# Designing a minibinder for a bacterial SnoaL-like protein

The target is a bacterial SnoaL-like domain-containing protein.

Target sequence: MSELPSSGAGRDDATRKKIHAAVASRNLASVANNTKWDELISHFRQLEGWRPSYRSKWVTGYISEWDVEWFYHLPFPFAGVEWFDIGLWEAAPSQGTLLARTTIDHTEEISKVIAHIGFEFEVRADVLRIWGYLPKSYEDFPPA

Starting binder sequence: SAREIIKKKYQKDLKELKRLEKKYSAEELAKNPEYNRIYQKVWPAGRQKGMSPEDLEELIKEV

Predicted structure:
Amino acid sequence: MSELPSSGAGRDDATRKKIHAAVASRNLASVANNTKWDELISHFRQLEGWRPSYRSKWVTGYISEWDVEWFYHLPFPFAGVEWFDIGLWEAAPSQGTLLARTTIDHTEEISKVIAHIGFEFEVRADVLRIWGYLPKSYEDFPPA
Amino acid sequence: SAREIIKKKYQKDLKELKRLEKKYSAEELAKNPEYNRIYQKVWPAGRQKGMSPEDLEELIKEV
Repeated sequence: MSELPSSGAGRDDATRKKIHAAVASRNLASVANNTKWDELISHFRQLEGWRPSYRSKWVTGYISEWDVEWFYHLPFPFAGVEWFDIGLWEAAPSQGTLLARTTIDHTEEISKVIAHIGFEFEVRADVLRIWGYLPKSYEDFPPA
Repeated sequence: SAREIIKKKYQKDLKELKRLEKKYSAEELAKNPEYNRIYQKVWPAGRQKGMSPEDLEELIKEV
């Protein structure tokens, strides 16, 4: 079986140059590294049952759709990630019926993991934002 | 509108949720890993735009 991609996957010369150019032109300063991103990825890959949704903004300006696939769909290479959002609330079936769903709030558990890894992050409503770069962008982040 | 934005962005996912709802009973869907995976993919986008879970269920039936 081939190995799953790590945070540095997909980093060819053209991609590296685009990331460097965007970082330089926008005067961004890195606050994450591949070790931290790999700890994040490993943690959520190992969960059973529910995994949180995520989306990302790349330093080149692209903002992804929300996704829940933590193996091949992640925003590789993570050196290009300006911010990474984690969805904190699970919509679960309520009391044995599918017709109504309730929310399960995972904020406490997920925040502990993110803090332990050592990311710069903030929680607002149902979203936890991890910054890969400063200055912190609050674009499309729920109000405080 | 939030409903139209989500419908447009997640049309393939919503159609797959609808397909699974047609194929399986409510009890089977609650335990279906693929159904729940797709649901949890769409849910945060809708929630961020003020949709309740009920709003999302109605949207799935409409696509």

Every structure and binding outcome here is a computed prediction, and none has been measured.

## Helix 3 and its neighbours

Design 1. The starting binder is the first parent sequence. Its Y39, on helix 3, rests against target A91 and R101. If I introduce Y39F, does predicted binding go down?

Result: Yes, it drops, and the change is discarded. The model cannot place this variant reliably, so its contacts are unknown. Phenylalanine lacks only the tyrosine hydroxyl, which suggests that this polar group is useful near target R101.

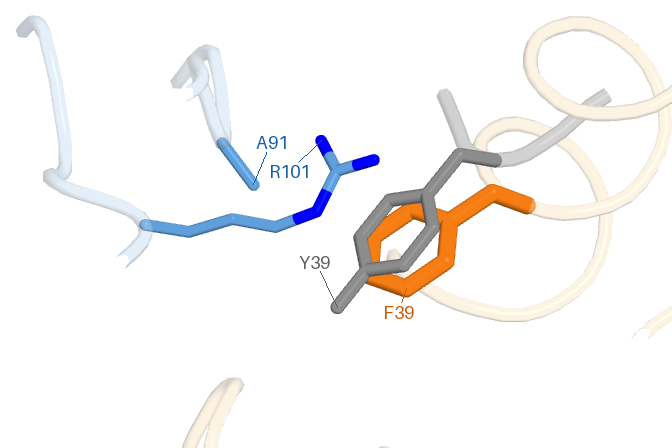
Y39F beside target A91 and R101, with the old side chain in gray, the new one in orange and target residues in blue. Here and below, any dashes link polar atoms that lie close in one sampled model; the discussion ignores those that don't recur across predictions.

Design 2. Binder K41, on helix 3, grazes target W66, D67 and V68, while binder P53, on helix 4, just reaches target R101. Which is predicted to bind more strongly, K41V/P53E or the parent sequence?

Result: The parent sequence, by a wide margin, so it stays. The variant has no dependable placement. Removing a positive charge near target D67 may hurt, as may valine's poor fit to a helix, but the effect of P53E cannot be separated.

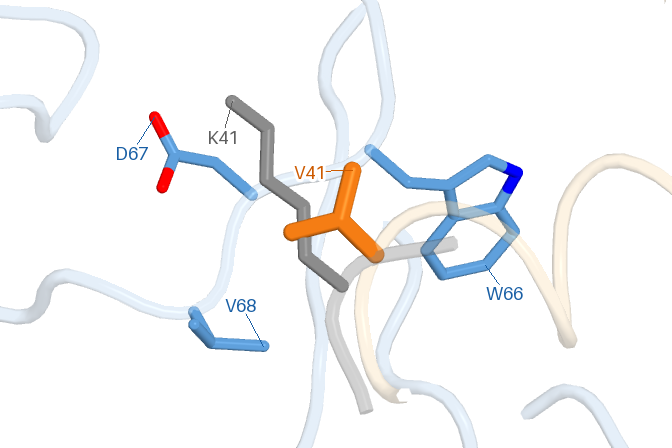
K41V beside target W66, D67 and V68.

Design 3. Binder Q40, in the middle of helix 3, touches target W50 and A91 and hydrogen-bonds to the latter's backbone. Does Q40R weaken or strengthen the modelled association?

Result: It weakens it and is dropped. The binder's position becomes uncertain. Arginine may be too long to reproduce the backbone bond, and its charge may be unwelcome near target R101.

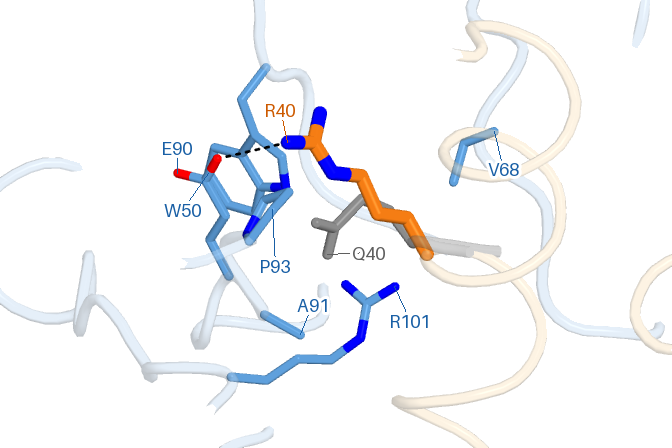
Q40R among target W50, V68, E90, A91, P93 and R101.

Design 4. Binder L29, on helix 2, leans on target L98, and binder K41 skims target W66, D67 and V68. Would L29H/K41N be expected to bind more weakly than the parent sequence, or more strongly?

Result: More weakly, most likely, so neither change is kept. No trustworthy complex emerges. A more polar partner for target L98 could be responsible, as could the loss of lysine near an acidic residue.

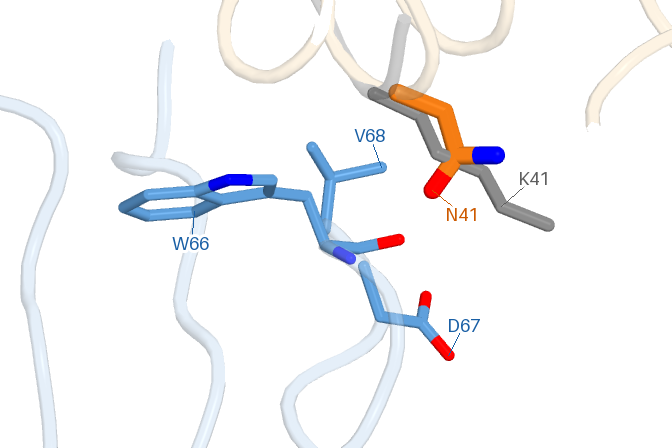
K41N next to target W66, D67 and V68.

## The middle and ends of helix 3

Design 5. Binder W43 contacts target A91 and hydrogen-bonds to the backbone of target W89, both in a strand. Binder K41 lightly brushes the target's W66–V68 loop. If I introduce K41Y/W43Y, does computed binding go down?

Result: Yes, it falls, and the parent sequence stands. The predicted arrangement is too uncertain to show why. Tyrosine might miss the bond made at position 43 or crowd the loop at position 41.

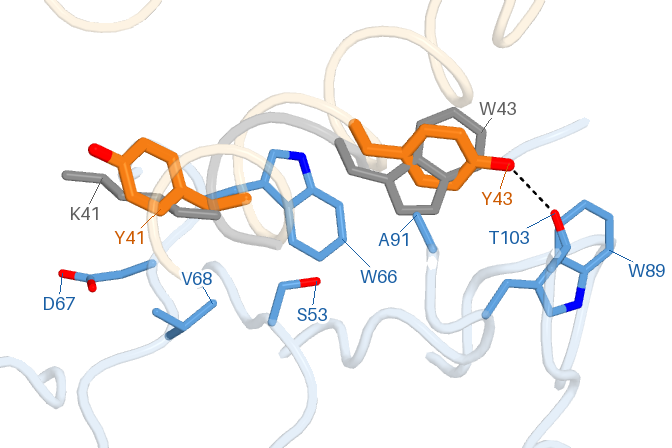
K41Y/W43Y with target residues including W66, D67, V68, W89 and A91.

Design 6. Binder Y39 meets target A91 and R101, while binder Q40 touches target W50 and bonds to the backbone of target A91. Which ranks higher in predicted binding, Y39F/Q40L or the parent sequence?

Result: The parent sequence, by far, and it is retained. The variant cannot be positioned with confidence. The loss exceeds that of Y39F alone, which suggests an added cost from leucine, whose side chain cannot form hydrogen bonds.

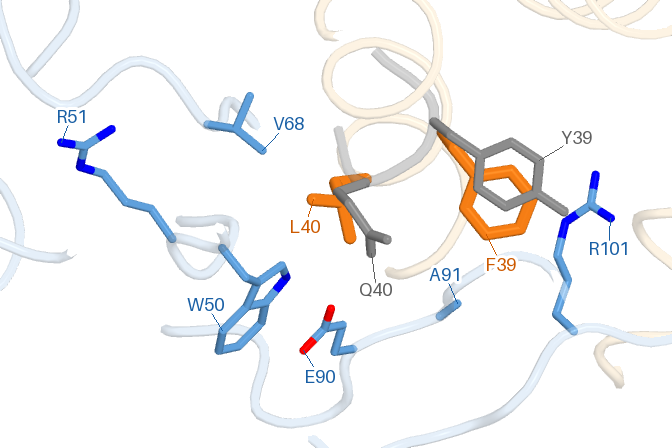
Y39F/Q40L with target residues including W50, A91 and R101.

Design 7. Binder Q40 sits against target W50 and A91, with binder K41 at the edge of the target's W66–V68 loop. Does Q40L/K41A weaken or strengthen the predicted association?

Result: It weakens it greatly and is set aside, again without a reliable binding geometry. Both designs containing Q40L fare very poorly, consistent with a need for hydrogen bonding at position 40, though K41A may contribute here.

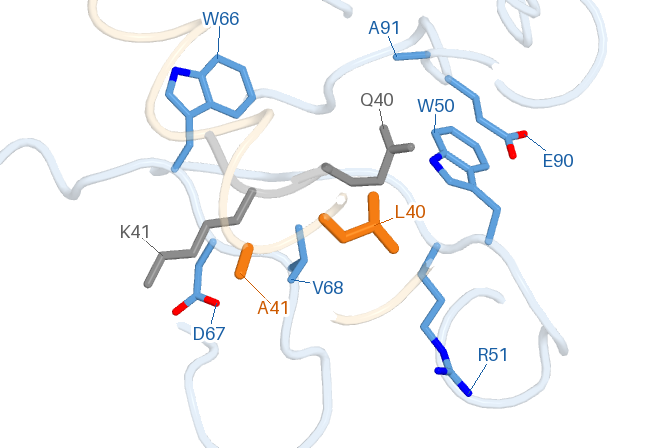
Q40L/K41A with target residues including W50, W66, D67, V68 and A91.

Design 8. Binder P44 lies against target S53 and W66. A turn further along, binder Q48 hydrogen-bonds to target W66 and touches both it and target V127. Would P44T/Q48M be expected to bind more weakly or more strongly?

Result: Much more strongly, most likely, and it becomes the parent sequence. T44 keeps proline's contacts and adds a hydrogen bond to target S53. M48 gives up glutamine's bond but touches target W66, V127 and now P142. Binder Q40 also shifts its contacts, meeting target V68 and bonding to target W50 and the backbone of target W89. Replacing proline may steady the helix, and methionine plausibly suits its nonpolar neighbours, but the two changes share the credit.

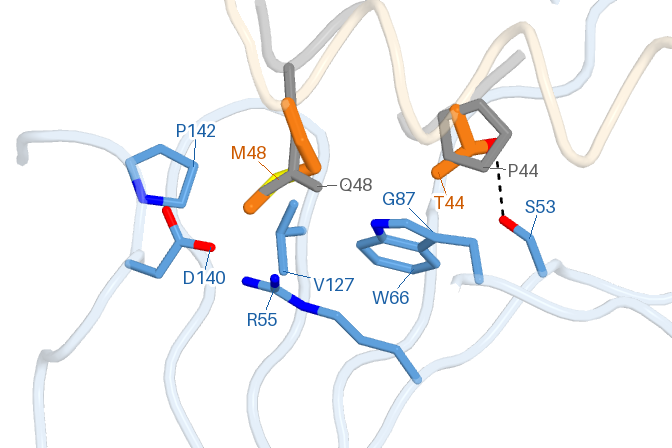
P44T/Q48M with target residues including S53, W66, V127 and P142.

Design 9. Binder Y35, near the start of helix 3, rests on target L98. If I introduce Y35W, does modelled binding go down?

Result: Yes, sharply, so tyrosine stays. W35 still touches target L98, and the contacts do not explain the loss. The larger ring or the missing hydroxyl may matter.

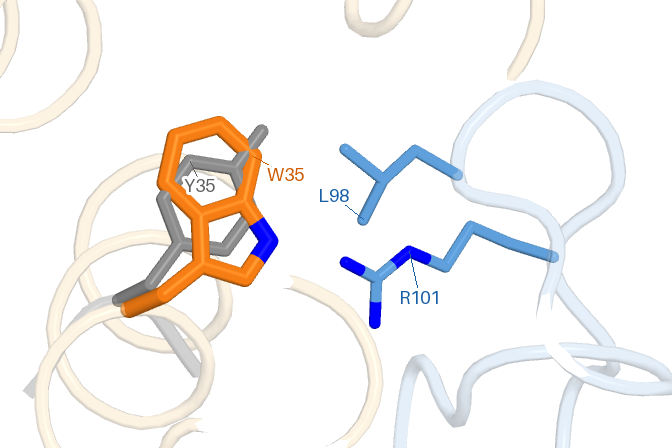
Y35W beside target L98 and R101.

Design 10. In the parent sequence, binder W43 lies against target W89 and A91. Which is predicted to bind more strongly, W43F or the parent sequence?

Result: The variant appears stronger and becomes the parent sequence. F43 keeps only the contact with target A91. Binder Q40 gains close contact with target W50, while binder E57 loses a hydrogen bond to the backbone of target R101. These shifts offer no clear explanation, though a smaller, wholly nonpolar ring may sit more easily against the strand.

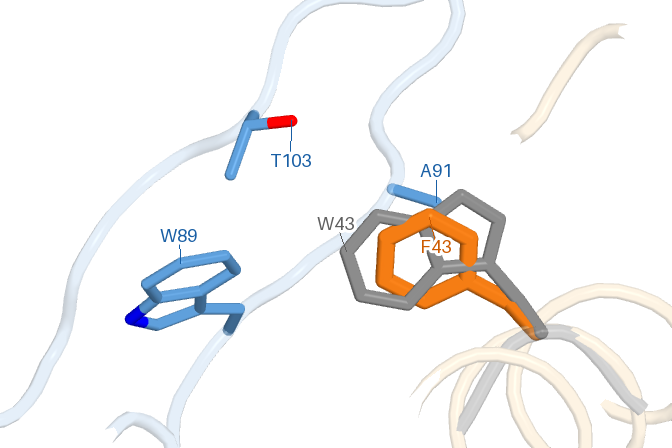
W43F beside target W89, A91 and T103.

Design 11. Binder N36 hydrogen-bonds to target R101, and binder M48 nestles among target W66, V127 and P142. Does N36V/M48S weaken or strengthen the computed association?

Result: It weakens it severely, and neither change is kept. The binder shifts on the target, and V36 finds no lasting partner. S48 touches and hydrogen-bonds to target W66 but reaches neither V127 nor P142. Loosening both ends of helix 3 probably costs more than that bond returns.

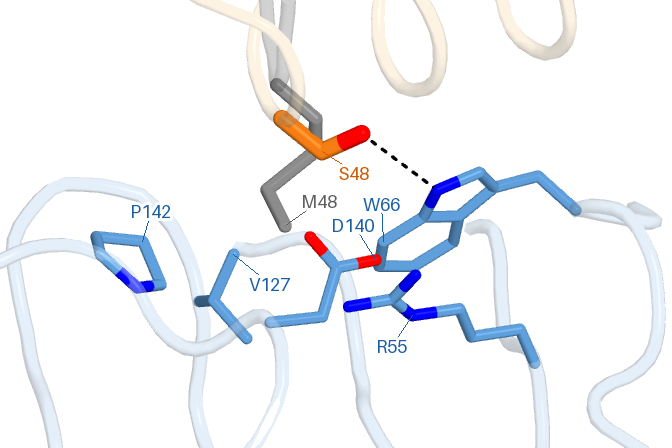
M48S among target R55, W66, V127, D140 and P142.

## The flanking helices alongside helix 3

Design 12. Binder A26, on helix 2, makes glancing contact with target G96, T97 and L98. Binder A45, on helix 3, touches target W66. Would A26E/A45L be expected to bind more weakly than the parent sequence, or more strongly?

Result: Far more weakly, most likely, so it is discarded. E26 meets target T97, and L45 remains against target W66. Binder F43 gains contact with target W89, but binder R47 loses a salt bridge to target D126. One or both larger side chains may disturb a close fit.

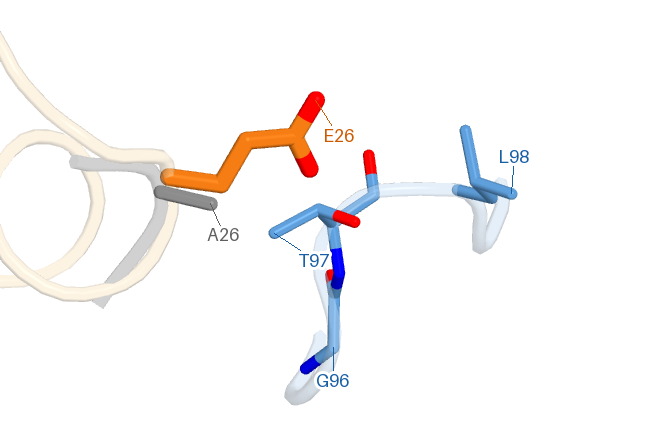
A26E beside target G96, T97 and L98.

Design 13. Binder Q40 touches target W50 and V68 and hydrogen-bonds to the target at W50 and the backbones of W89 and A91. Binder P53 has no consistent partner. If I introduce Q40N/P53M, does predicted binding go down?

Result: No, it goes up, and this becomes the parent sequence. N40 keeps the bond to the backbone of target A91, and its own backbone bonds to target S53. Binder M53 reaches target R101. Binder F43 gains contact with target W89, while binder R37 leaves target V68. The shorter amide may let helix 3 settle closer, and methionine may add useful surface from helix 4, but neither is tested alone.

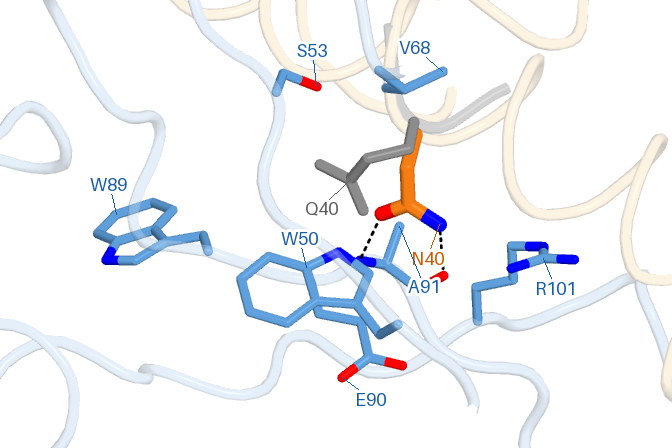
Q40N with target residues including W50, S53, V68, W89 and A91.

Design 14. Binder K9, on helix 1, lies against target E65, while binder G46, on helix 3, makes no regular contact with the target. Which ranks higher in predicted binding, K9V/G46S or the parent sequence?

Result: The variant appears stronger and takes over as the parent sequence. V9 still touches target E65, and S46 also lacks a steady partner, so the contacts leave the gain unexplained. Replacing a flexible glycine might stabilize helix 3, although either change could be responsible.

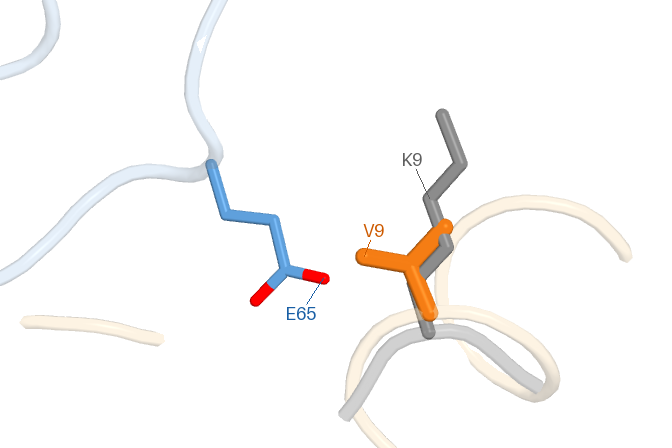
K9V beside target E65.

## The target-facing side of helix 3

Design 15. Binder N40 touches target W50 and A91 and hydrogen-bonds to target S53 and A91. Binder M48 contacts target W66, V127 and P142. Does N40K/M48I weaken or strengthen the modelled association?

Result: It weakens it greatly and is dropped. The model settles on no reliable complex. Lysine may be too long and charged for position 40, echoing Q40R, and branched isoleucine may lack methionine's reach.

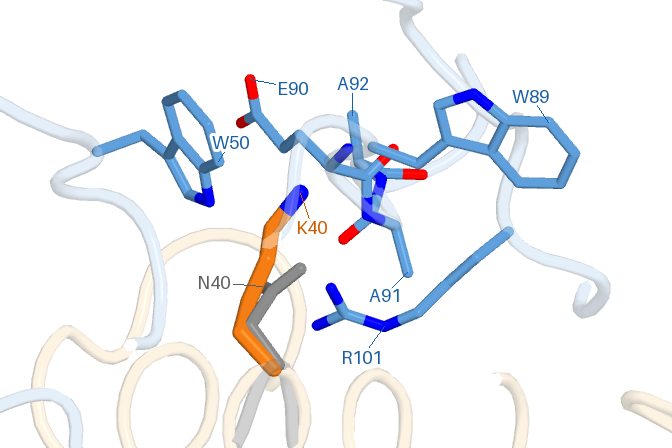
N40K, with the variant laid onto the parent's pose, near target residues including W50, W89, A91 and R101.

Design 16. Binder N40 sits against target W50 and A91, bonded to target S53 and A91, and binder K41 now rests on target W66, D67 and V68. Would N40M/K41R be expected to bind more weakly or more strongly?

Result: Much more weakly, most likely, so the parent sequence stays. M40 touches target W50, E90 and A91 but loses the hydrogen bonds. R41 keeps target W66 and D67 but loses V68. The missing bonds are a plausible cause, as in the Q40L designs, though arginine may share the blame.

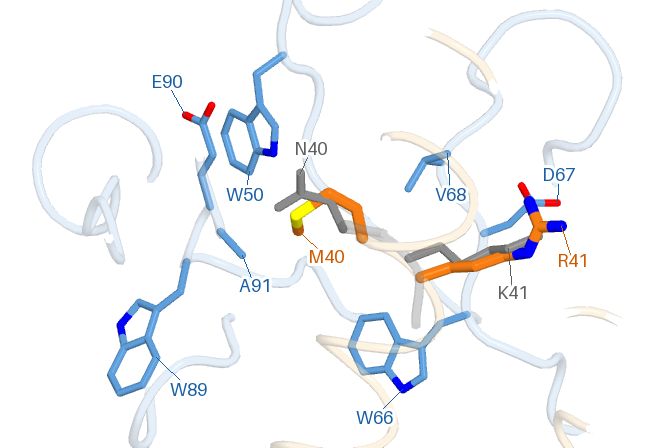
N40M/K41R with target residues including W50, W66, D67, V68, E90 and A91.

Design 17. Binder R47 lies against target W89. If I introduce R47E, does computed binding go down?

Result: Yes, steeply, and arginine is retained. E47 makes no lasting contact with the target. Arginine's long, positive side chain suits an aromatic ring, whereas glutamate is shorter and may be repelled by target D126, a salt-bridge partner of R47 in an earlier parent sequence.

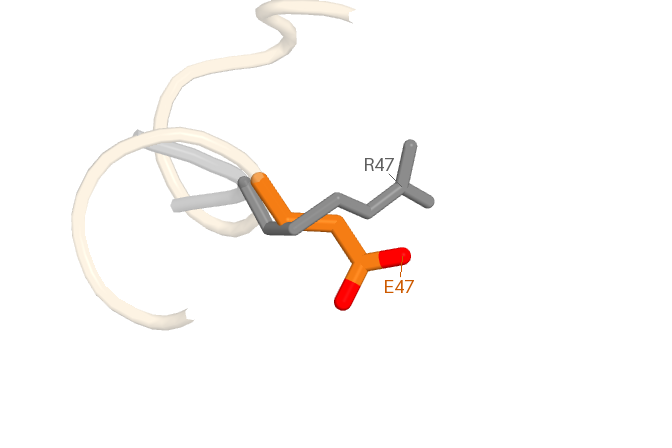
R47E, with the old binder laid onto the new pose and no target residue close enough to be drawn.

Design 18. Binder K41 contacts target W66, D67 and V68. Binder T44 touches target S53 and W66 and hydrogen-bonds to the serine. Which is predicted to bind more strongly, K41M/T44L or the parent sequence?

Result: The parent sequence, by a wide margin, so it stays. M41 loses target V68, and L44 keeps only target W66. Binder N40 loses its bond to target S53, and binder Y39 and F43 lose target A91 and W89, respectively. Binder L29 and Y35 gain contact with target L98. Bulkier leucine, which has no hydroxyl, may lever helix 3 away from the strands, though K41M could also contribute.

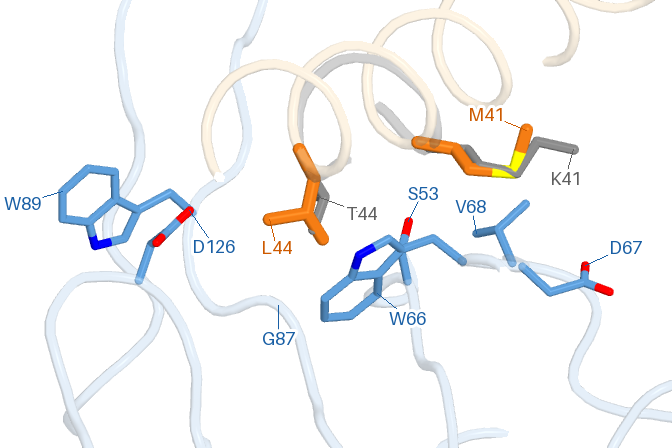
K41M/T44L with target residues including S53, W66, D67, V68 and W89.

## The whole interface

Design 14 is the best overall and is predicted to bind far more strongly than the starting binder, with a confidently modelled interface. It carries K9V/Q40N/W43F/P44T/G46S/Q48M/P53M.

Final sequence: SAREIIKKVYQKDLKELKRLEKKYSAEELAKNPEYNRIYNKVFTASRMKGMSMEDLEELIKEV

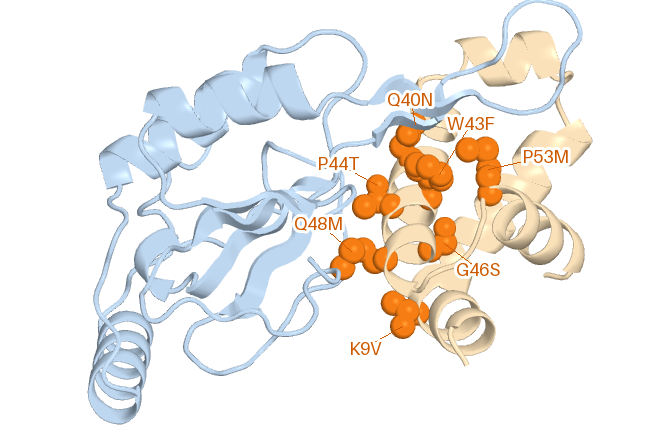
The final complex, with the target in pale blue, the binder in pale orange and side chains that differ from the start as orange spheres.

What does this target want from a binder? The predictions favor an interface carried by helix 3, with compact hydrogen-bonding residues at its centre: asparagine at 40 for the backbone of target A91, and threonine at 44 for target S53. Around them, they favor phenylalanine at 43 against target W89 and A91, and a long, flexible, nonpolar methionine at 48 against target W66, V127 and P142. Of these, only the gain at 43 is isolated by a single change.

They also favor keeping tyrosine at 35 and 39, and arginine at 47 beside target W89. Evidence from paired changes supports asparagine at 36 and methionine at 53 next to target R101, lysine at 41 along the target's W66–V68 loop, and valine at 9 together with serine at 46.

The predictions disfavor long positive or nonpolar side chains at 40 and a negative charge at 47. Designs with leucine at 44, serine or isoleucine at 48, or larger replacements for the alanines at 26 and 45 also fare poorly, although each of those changes comes with another.